The target was L-2-amino-thiazoline-4-carboxylic acid hydrolase from the PVC group.

Target sequence: MLRYRETGELHKDFHGSMNAAVEYVGSRYGREGLREVFRNTAQKVYRSIYKKLKAGDWSELLEHWHYFMTREGADFSIAVTDTEAVMTVRRCPAVAHLRDLGMTPSVFFCDQTVLLNEAWCEGTPFEAVTEITGEGRCVQRIRLSRPLSGRDDEGKKEGSHDSE

Starting minibinder sequence: EFEFDEDEFDEIFEEIDEELPDDLKEILRNFDMMVYAQYKGVRIGDKTRRKIKKIEKEPVKDPFGSKEVKKKFKKYLKKRKKK

Here is the predicted structure of the unmutated complex.
């Protein structure tokens, strides 16, 4: 999908507005209300990414992660294997922006990341695991949903059965 | 300069379940418009930005403490999970 050409400054007031919105929804409706908000965002606003994830294709999500974090000046890295994509965020640009403005991040602020990632993976072959490791630091994982067996391990143990 | 695609955004917003509380629908529309603009790399107008920022400055009175609003939201969650 082609992105529209950007013609303005970075949307840094977005992070302040997000902080206020998640505080409002979280305080009044709890985490279930936040989940409804971010399900809509993930599956409707980002529907191109979501449709590809449903087809087993994370390429647009990884492009979005790289584009957004690069544009925002994050300290981050993305490592990809056949079964897992891991983004490590060492300095979250959103939290940094809030602190530069003298604002306090809502206790719900990182729930946007956790719940968005989970909602992107709903009904897809992928699952999301997001760990908040400190202020402005997290590890976001998207991986193929095979929680019980590790099929490759069983295949390797049966490697003497070359009939497959 | 690419134009903001309001028809595409309005189609997305119209898919939101009408049983969702009105204030939550308003927040969803305003927030998702900003997300859409940032995702597509387009500008949003200053009027819309100011509307969203009012949430920061003047906390809404908590009508959501009412039993009616909480009941409607729980009913919405129950219906959605059955789909």
């Amino acid at each position: 999908m082609l992105r529209y050409r950007e013609t303005g400054e970075l949307h840094k007031d977005f992070h302040g507005s997000m902080n206020a919105a998640v505080e409002y929804v979280g305080s009044r409706y709890g985490r279930e209300g936040l989940r409804e908000v971010f399900r809509n965002t993930a599956q409707k606003v980002y529907r191109s990414i979501y449709k590809k994830l449903k087809a087993g294709d994370w390429s647009e999500l990884l492009e979005h992660w790289h584009y957004f974090m690069t544009r925002e000046g994050a300290d981050f890295s993305i490592a990809v294997t056949d079964t897992e994509a891991v983004m490590t965020v060492r300095r979250c640009p959103a939290v940094a922006h809030l602190r530069d403005l003298g604002m306090t991040p809502s206790v719900f602020f990182c729930d946007q990341t956790v719940l968005l990632n989970e909602a992107w993976c709903e009904g897809t072959p992928f699952e999301a695991v997001t760990e908040i490791t400190g202020e402005g630091r997290c590890v976001q994982r998207i991986r193929l949903s095979r929680p019980l067996s590790g099929r490759d391990d069983e295949g390797k143990k049966e490697g003497s059965h070359d009939s497959e | 300069e690419f134009e903001f695609d309001e028809d595409e955004f309005d189609e997305i917003f119209e898919e939101i379940d009408e049983e969702l509380p009105d204030d939550l629908k308003e927040i969803l529309r305003n927030f998702d418009m900003m997300v859409y603009a940032q995702y597509k790399g387009v500008r949003i107008g200053d009027k819309t930005r100011r509307k969203i920022k009012k949430i920061e400055k003047e906390p809404v009175k908590d009508p959501f403490g009412s039993k009616e609003v909480k009941k409607k939201f729980k009913k919405y969650l129950k219906k959605r999970k059955k789909k």

All structures and binding outcomes described here were predicted by computation, and none was measured in an experiment.

## Step 1: F2W

F2, in a loop at the binder's N-terminus, lay against target R5. For this binder, F2W was predicted to be binding-neutral, so the starting design remained the parent. W2 also lay against R5, and the larger ring apparently added little. Elsewhere, binder Y36 lost contact with target V45.

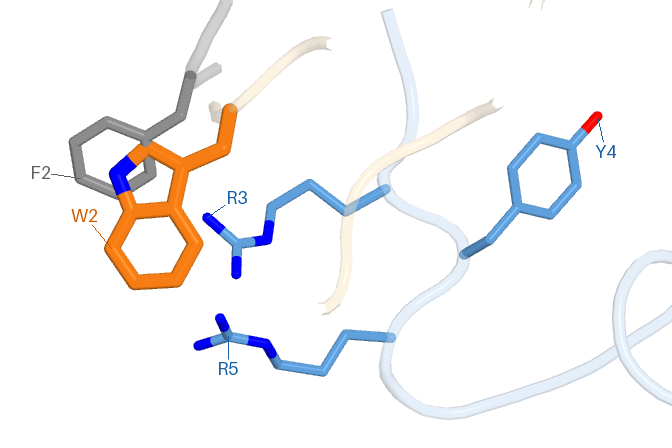
F2W beside target R3, Y4 and R5, with the old side chain gray, the new one orange and target residues blue. Here and below, any dashes link polar atoms that lie close in one sampled model; the discussion ignores those that don't recur across predictions.

## Step 2: E3G+D23V+G41K

D23, in binder helix 2, hydrogen-bonded to target Y24 and Y29. In the binder's loops, E3 had no steady contact and G41 only grazed target Y4, R5 and T7. With E3G+D23V+G41K, the predicted outcome for binding was a decline, and the parent was kept. The variant could not be placed confidently on the target. Valine cannot make aspartate's side-chain hydrogen bonds, a plausible cause, but the three substitutions were not separated here.

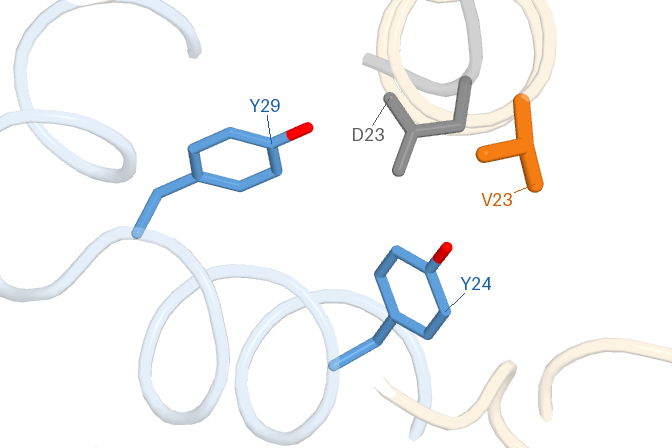
D23V near target Y24 and Y29, with the variant laid onto the parent's pose.

## Step 3: F2G+Q38R+E56V

Binder F2 touched target R5, while Q38 in helix 2 rested on target H11, F14 and F68. E56 in helix 3 touched target G16 and S17, hydrogen-bonding to the latter's backbone. The F2G+Q38R+E56V variant showed better predicted binding and became the parent.

R38 kept F14 and F68 and formed a salt bridge with target E72. V56 met target S17 and A21, and G2 had no steady contact. Elsewhere, binder Y39 gained target H64 and binder E15 gained a backbone hydrogen bond to target K44. The new charge pair may have helped, although no substitution could be credited alone.

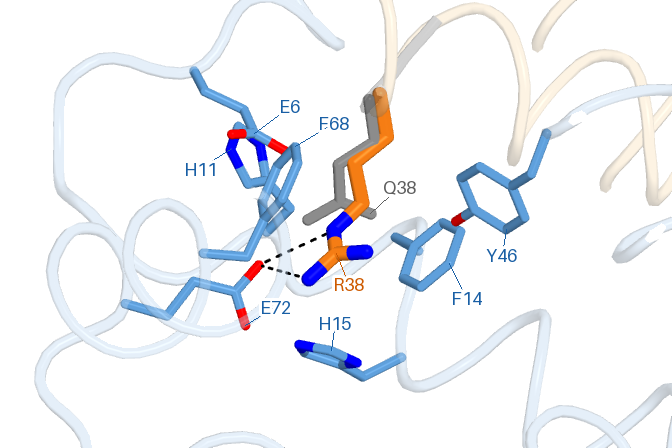
Q38R among target residues including H11, F14, F68 and E72.

## Step 4: L28V

L28 in binder helix 2 sat against target V37 and N40. L28V was binding-neutral in the prediction and was not kept. The smaller valine reached both residues, suggesting that leucine's extra length was dispensable.

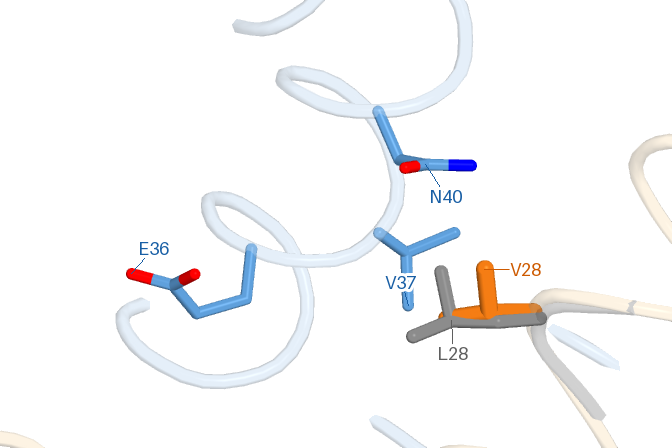
L28V beside target E36, V37 and N40.

## Step 5: E1Q+R38Y

Binder E1 touched target R5, and binder R38 paired with target E72 while resting on F14 and F68. After E1Q+R38Y, computed binding declined, and the parent stood. Q1 had no steady contact. Y38 kept both aromatic neighbours but offered E72 only a hydrogen bond. Since glutamine had also lacked the salt bridge, positive charge seemed useful here, though E1Q may have shared the blame.

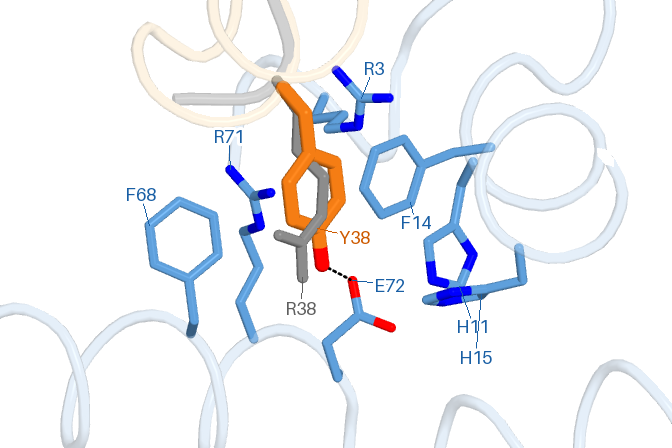
R38Y among target residues including F14, F68, R71 and E72.

## Step 6: E58D

E58, in a binder loop, only brushed target Y24. The E58D variant showed essentially unchanged predicted binding and was set aside. D58 made no lasting contact, and nearby binder V60 lost Y24. Shortening a peripheral side chain while preserving its charge probably mattered little.

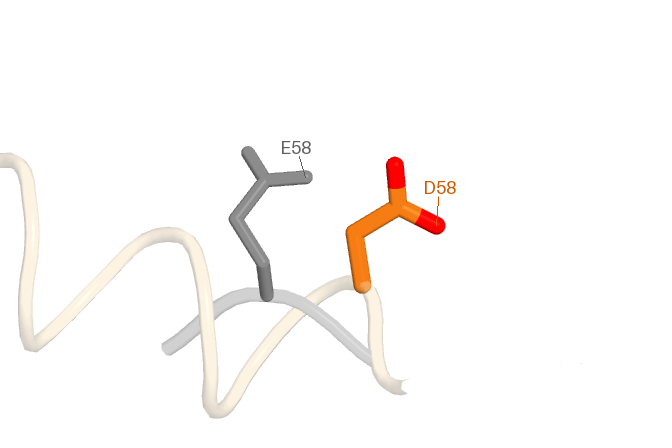
E58D, with no target residue close enough to be drawn.

## Step 7: D23L

Binder D23 lay against target Y24 and Y29 and hydrogen-bonded to both. For this binder, D23L was predicted to hinder binding, so the parent was retained. L23 made no steady contact, and neighbouring binder P21 and L24 lost target Y29 and V25, respectively. Like valine in step 2, leucine could not accept hydrogen bonds from the tyrosine hydroxyls, which probably anchored this end of helix 2.

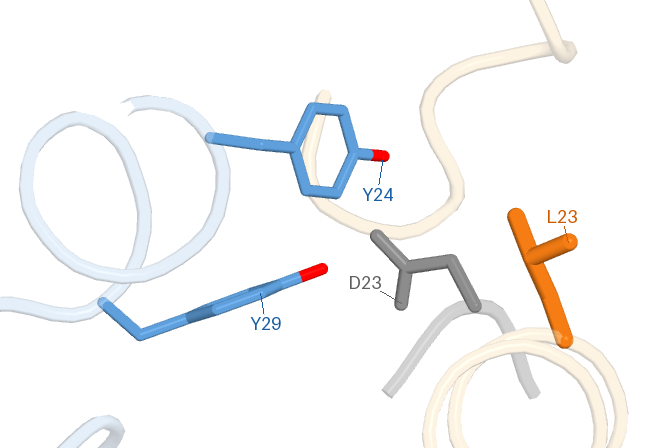
D23L beside target Y24 and Y29.

## Step 8: I12L

I12 in binder helix 1 leaned on target K44. The modelled outcome of I12L was no appreciable change in binding, and the parent stayed. L12 touched target R47 instead, and binder E15 lost its backbone hydrogen bond to K44. The aliphatic stems of lysine and arginine may have served as comparable resting places.

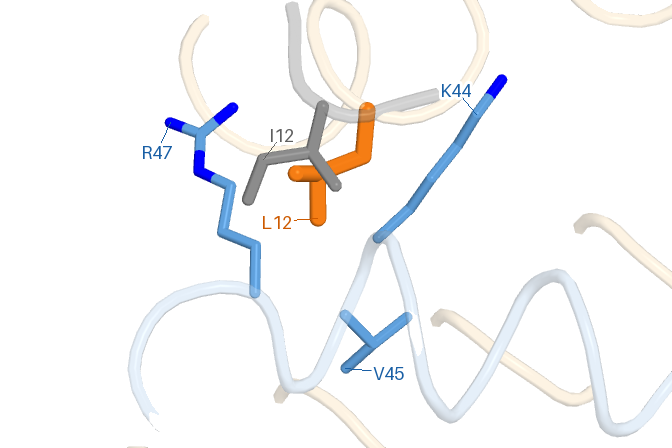
I12L near target K44, V45 and R47.

## Step 9: E15D+F31I

Binder loop residue E15 made a backbone hydrogen bond to target K44, and F31 in helix 2 touched target M18. The E15D+F31I variant showed better computed binding and was carried forward. D15 only skimmed K44, but I31 kept M18 and added target A21 and V37, while binder Y39 gained target V45. A branched aliphatic side chain may have fitted this hydrophobic patch better than a flat ring, although F31I was not tested alone.

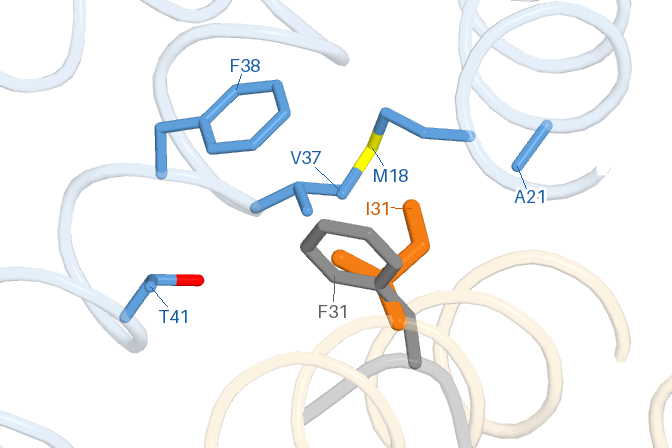
F31I among target M18, A21, V37, F38 and T41.

## Step 10: E1N+G41Y+R43F

Of these three binder loop residues, E1 grazed target M1, while G41 and R43 had no steady contact. E1N+G41Y+R43F was predicted to be binding-neutral and was not adopted. Y41 reached target R3, F43 brushed target R5, and N1 held nothing steadily. As in step 1, aromatic bulk near the target's N-terminus seemed to offer little.

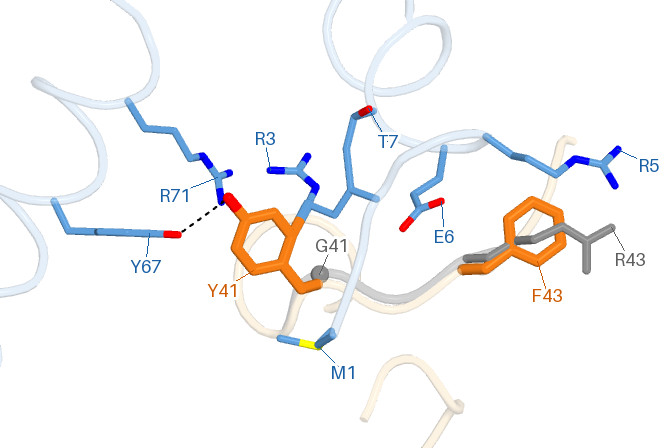
G41Y+R43F near target residues including M1, R3 and R5.

## Step 11: R49Y

R49 in binder helix 3 formed a salt bridge with target D13. With R49Y, the predicted outcome for binding was an improvement, making this variant the parent. Y49 lay against target H11, D13 and F14. In the same helix, binder D46 gained a hydrogen bond to H11, and binder I52 met target S17 and A21. The ring's broader packing, and the helix contacts that came with it, apparently outweighed the lost charge pair.

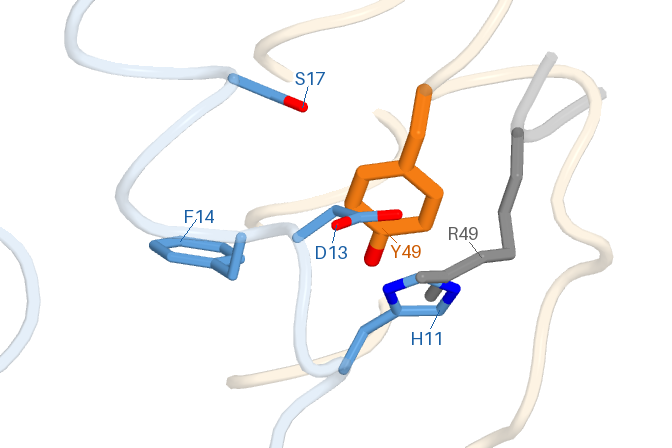
R49Y beside target H11, D13, F14 and S17, with the old binder laid onto the new pose.

## Step 12: D17P

D17, in the loop after binder helix 1, had no steady target contact. The D17P variant showed better modelled binding and became the parent. P17 scarcely touched target E36, but binder L20 now rested on that residue. Proline may have stiffened the loop, or removing a negative charge near E36 may have helped; the contacts alone did not settle this.

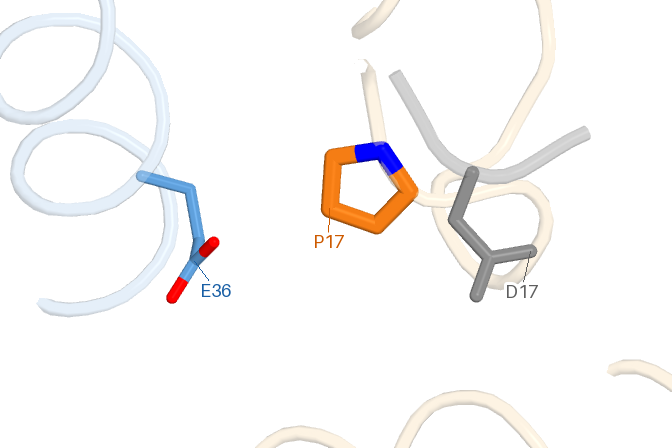
D17P near target E36.

## Step 13: D46K+P59L

D46 in binder helix 3 hydrogen-bonded to target H11, and binder loop residue P59 rested on target Y24. D46K+P59L was predicted to hinder binding and was dropped. K46 only grazed H11, while L59 kept Y24 and added target E23. A backbone hydrogen bond to target R28 shifted from binder V60 to D62, and binder P63 and F64 lost target R28 and Y29, respectively. Either the missing bond to H11 or the rearranged loop contacts could have been responsible.

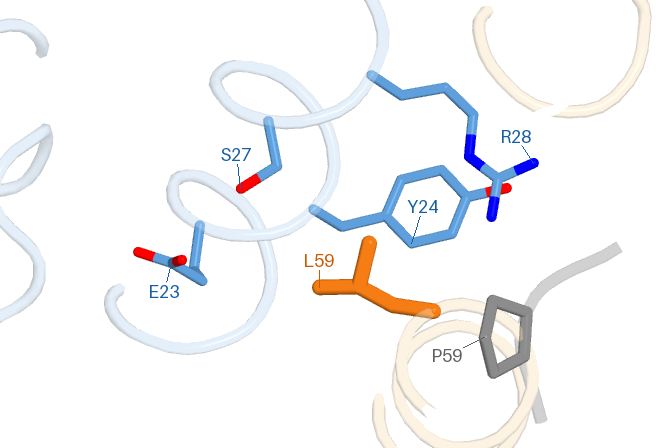
P59L near target E23, Y24, S27 and R28, with the old binder laid onto the new pose.

## Step 14: M34L

M34 in binder helix 2 spanned target F14, S17 and M18. The computed outcome of M34L was a decline in binding, leaving the parent in place. L34 touched only F14, which binder V35 no longer reached. Leucine's branching probably fitted this site less well than methionine's flexible chain.

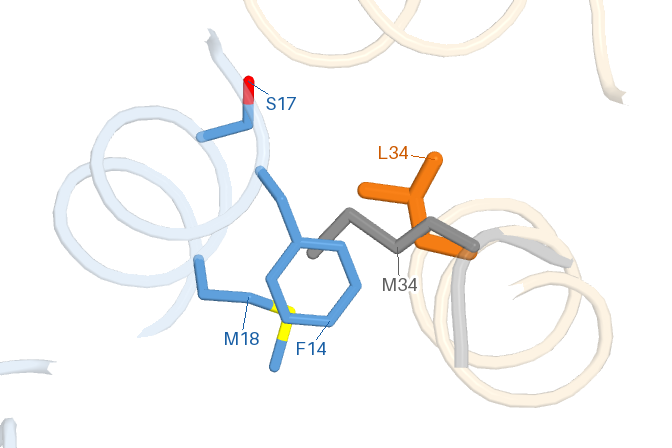
M34L beside target F14, S17 and M18.

## Step 15: M34L+V35S

Binder M34 touched target F14, S17 and M18, and its neighbour V35 touched target F14, T41 and Y46. The M34L+V35S variant showed poorer predicted binding and was discarded. This time L34 kept methionine's partners, so lost reach at that position could not explain both declines. S35 retained only Y46, and a small polar side chain may have covered this largely hydrophobic surface poorly. Its own cost remained uncertain, since M34L had already been unfavourable alone.

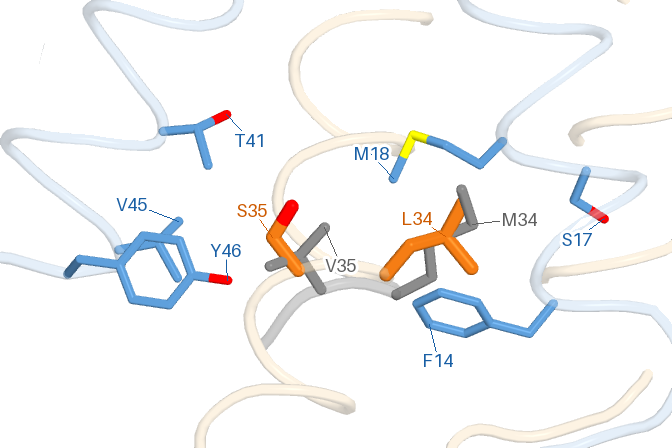
M34L+V35S among target F14, S17, M18, T41, V45 and Y46.

## The resulting design

The best design emerged from step 12 and carried F2G+E15D+D17P+F31I+Q38R+R49Y+E56V. It was predicted to bind far better than the starting design, with a confidently modelled interface.

Final sequence: EGEFDEDEFDEIFEDIPEELPDDLKEILRNIDMMVYARYKGVRIGDKTYRKIKKIVKEPVKDPFGSKEVKKKFKKYLKKRKKK

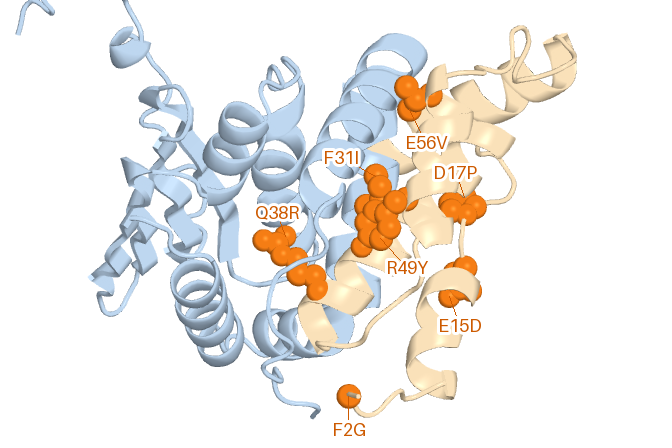
The whole final complex, with the target pale blue, the binder pale orange and the substituted side chains as orange spheres.

## What the predictions favoured

Binder helix 2 carried the core of the interface. The predictions favoured a hydrogen-bond acceptor at position 23 for target Y24 and Y29, and flexible methionine at 34 for target F14, S17 and M18. Less certainly, because these changes came in combinations, they favoured branched aliphatic side chains at 31 and 35 and a long positive one at 38, facing target E72. Binder D32 and Y39 also contacted the target but were never varied.

Beyond that helix, the predictions favoured tyrosine at binder position 49, against target H11, D13 and F14, and proline at loop position 17. They gave no reward for extra aromatic bulk near the target's N-terminus or for conservative swaps at binder positions 12, 28 and 58. They argued against an aliphatic residue at 23, leucine at 34 and the D46K+P59L pair, and probably against losing the charge at 38.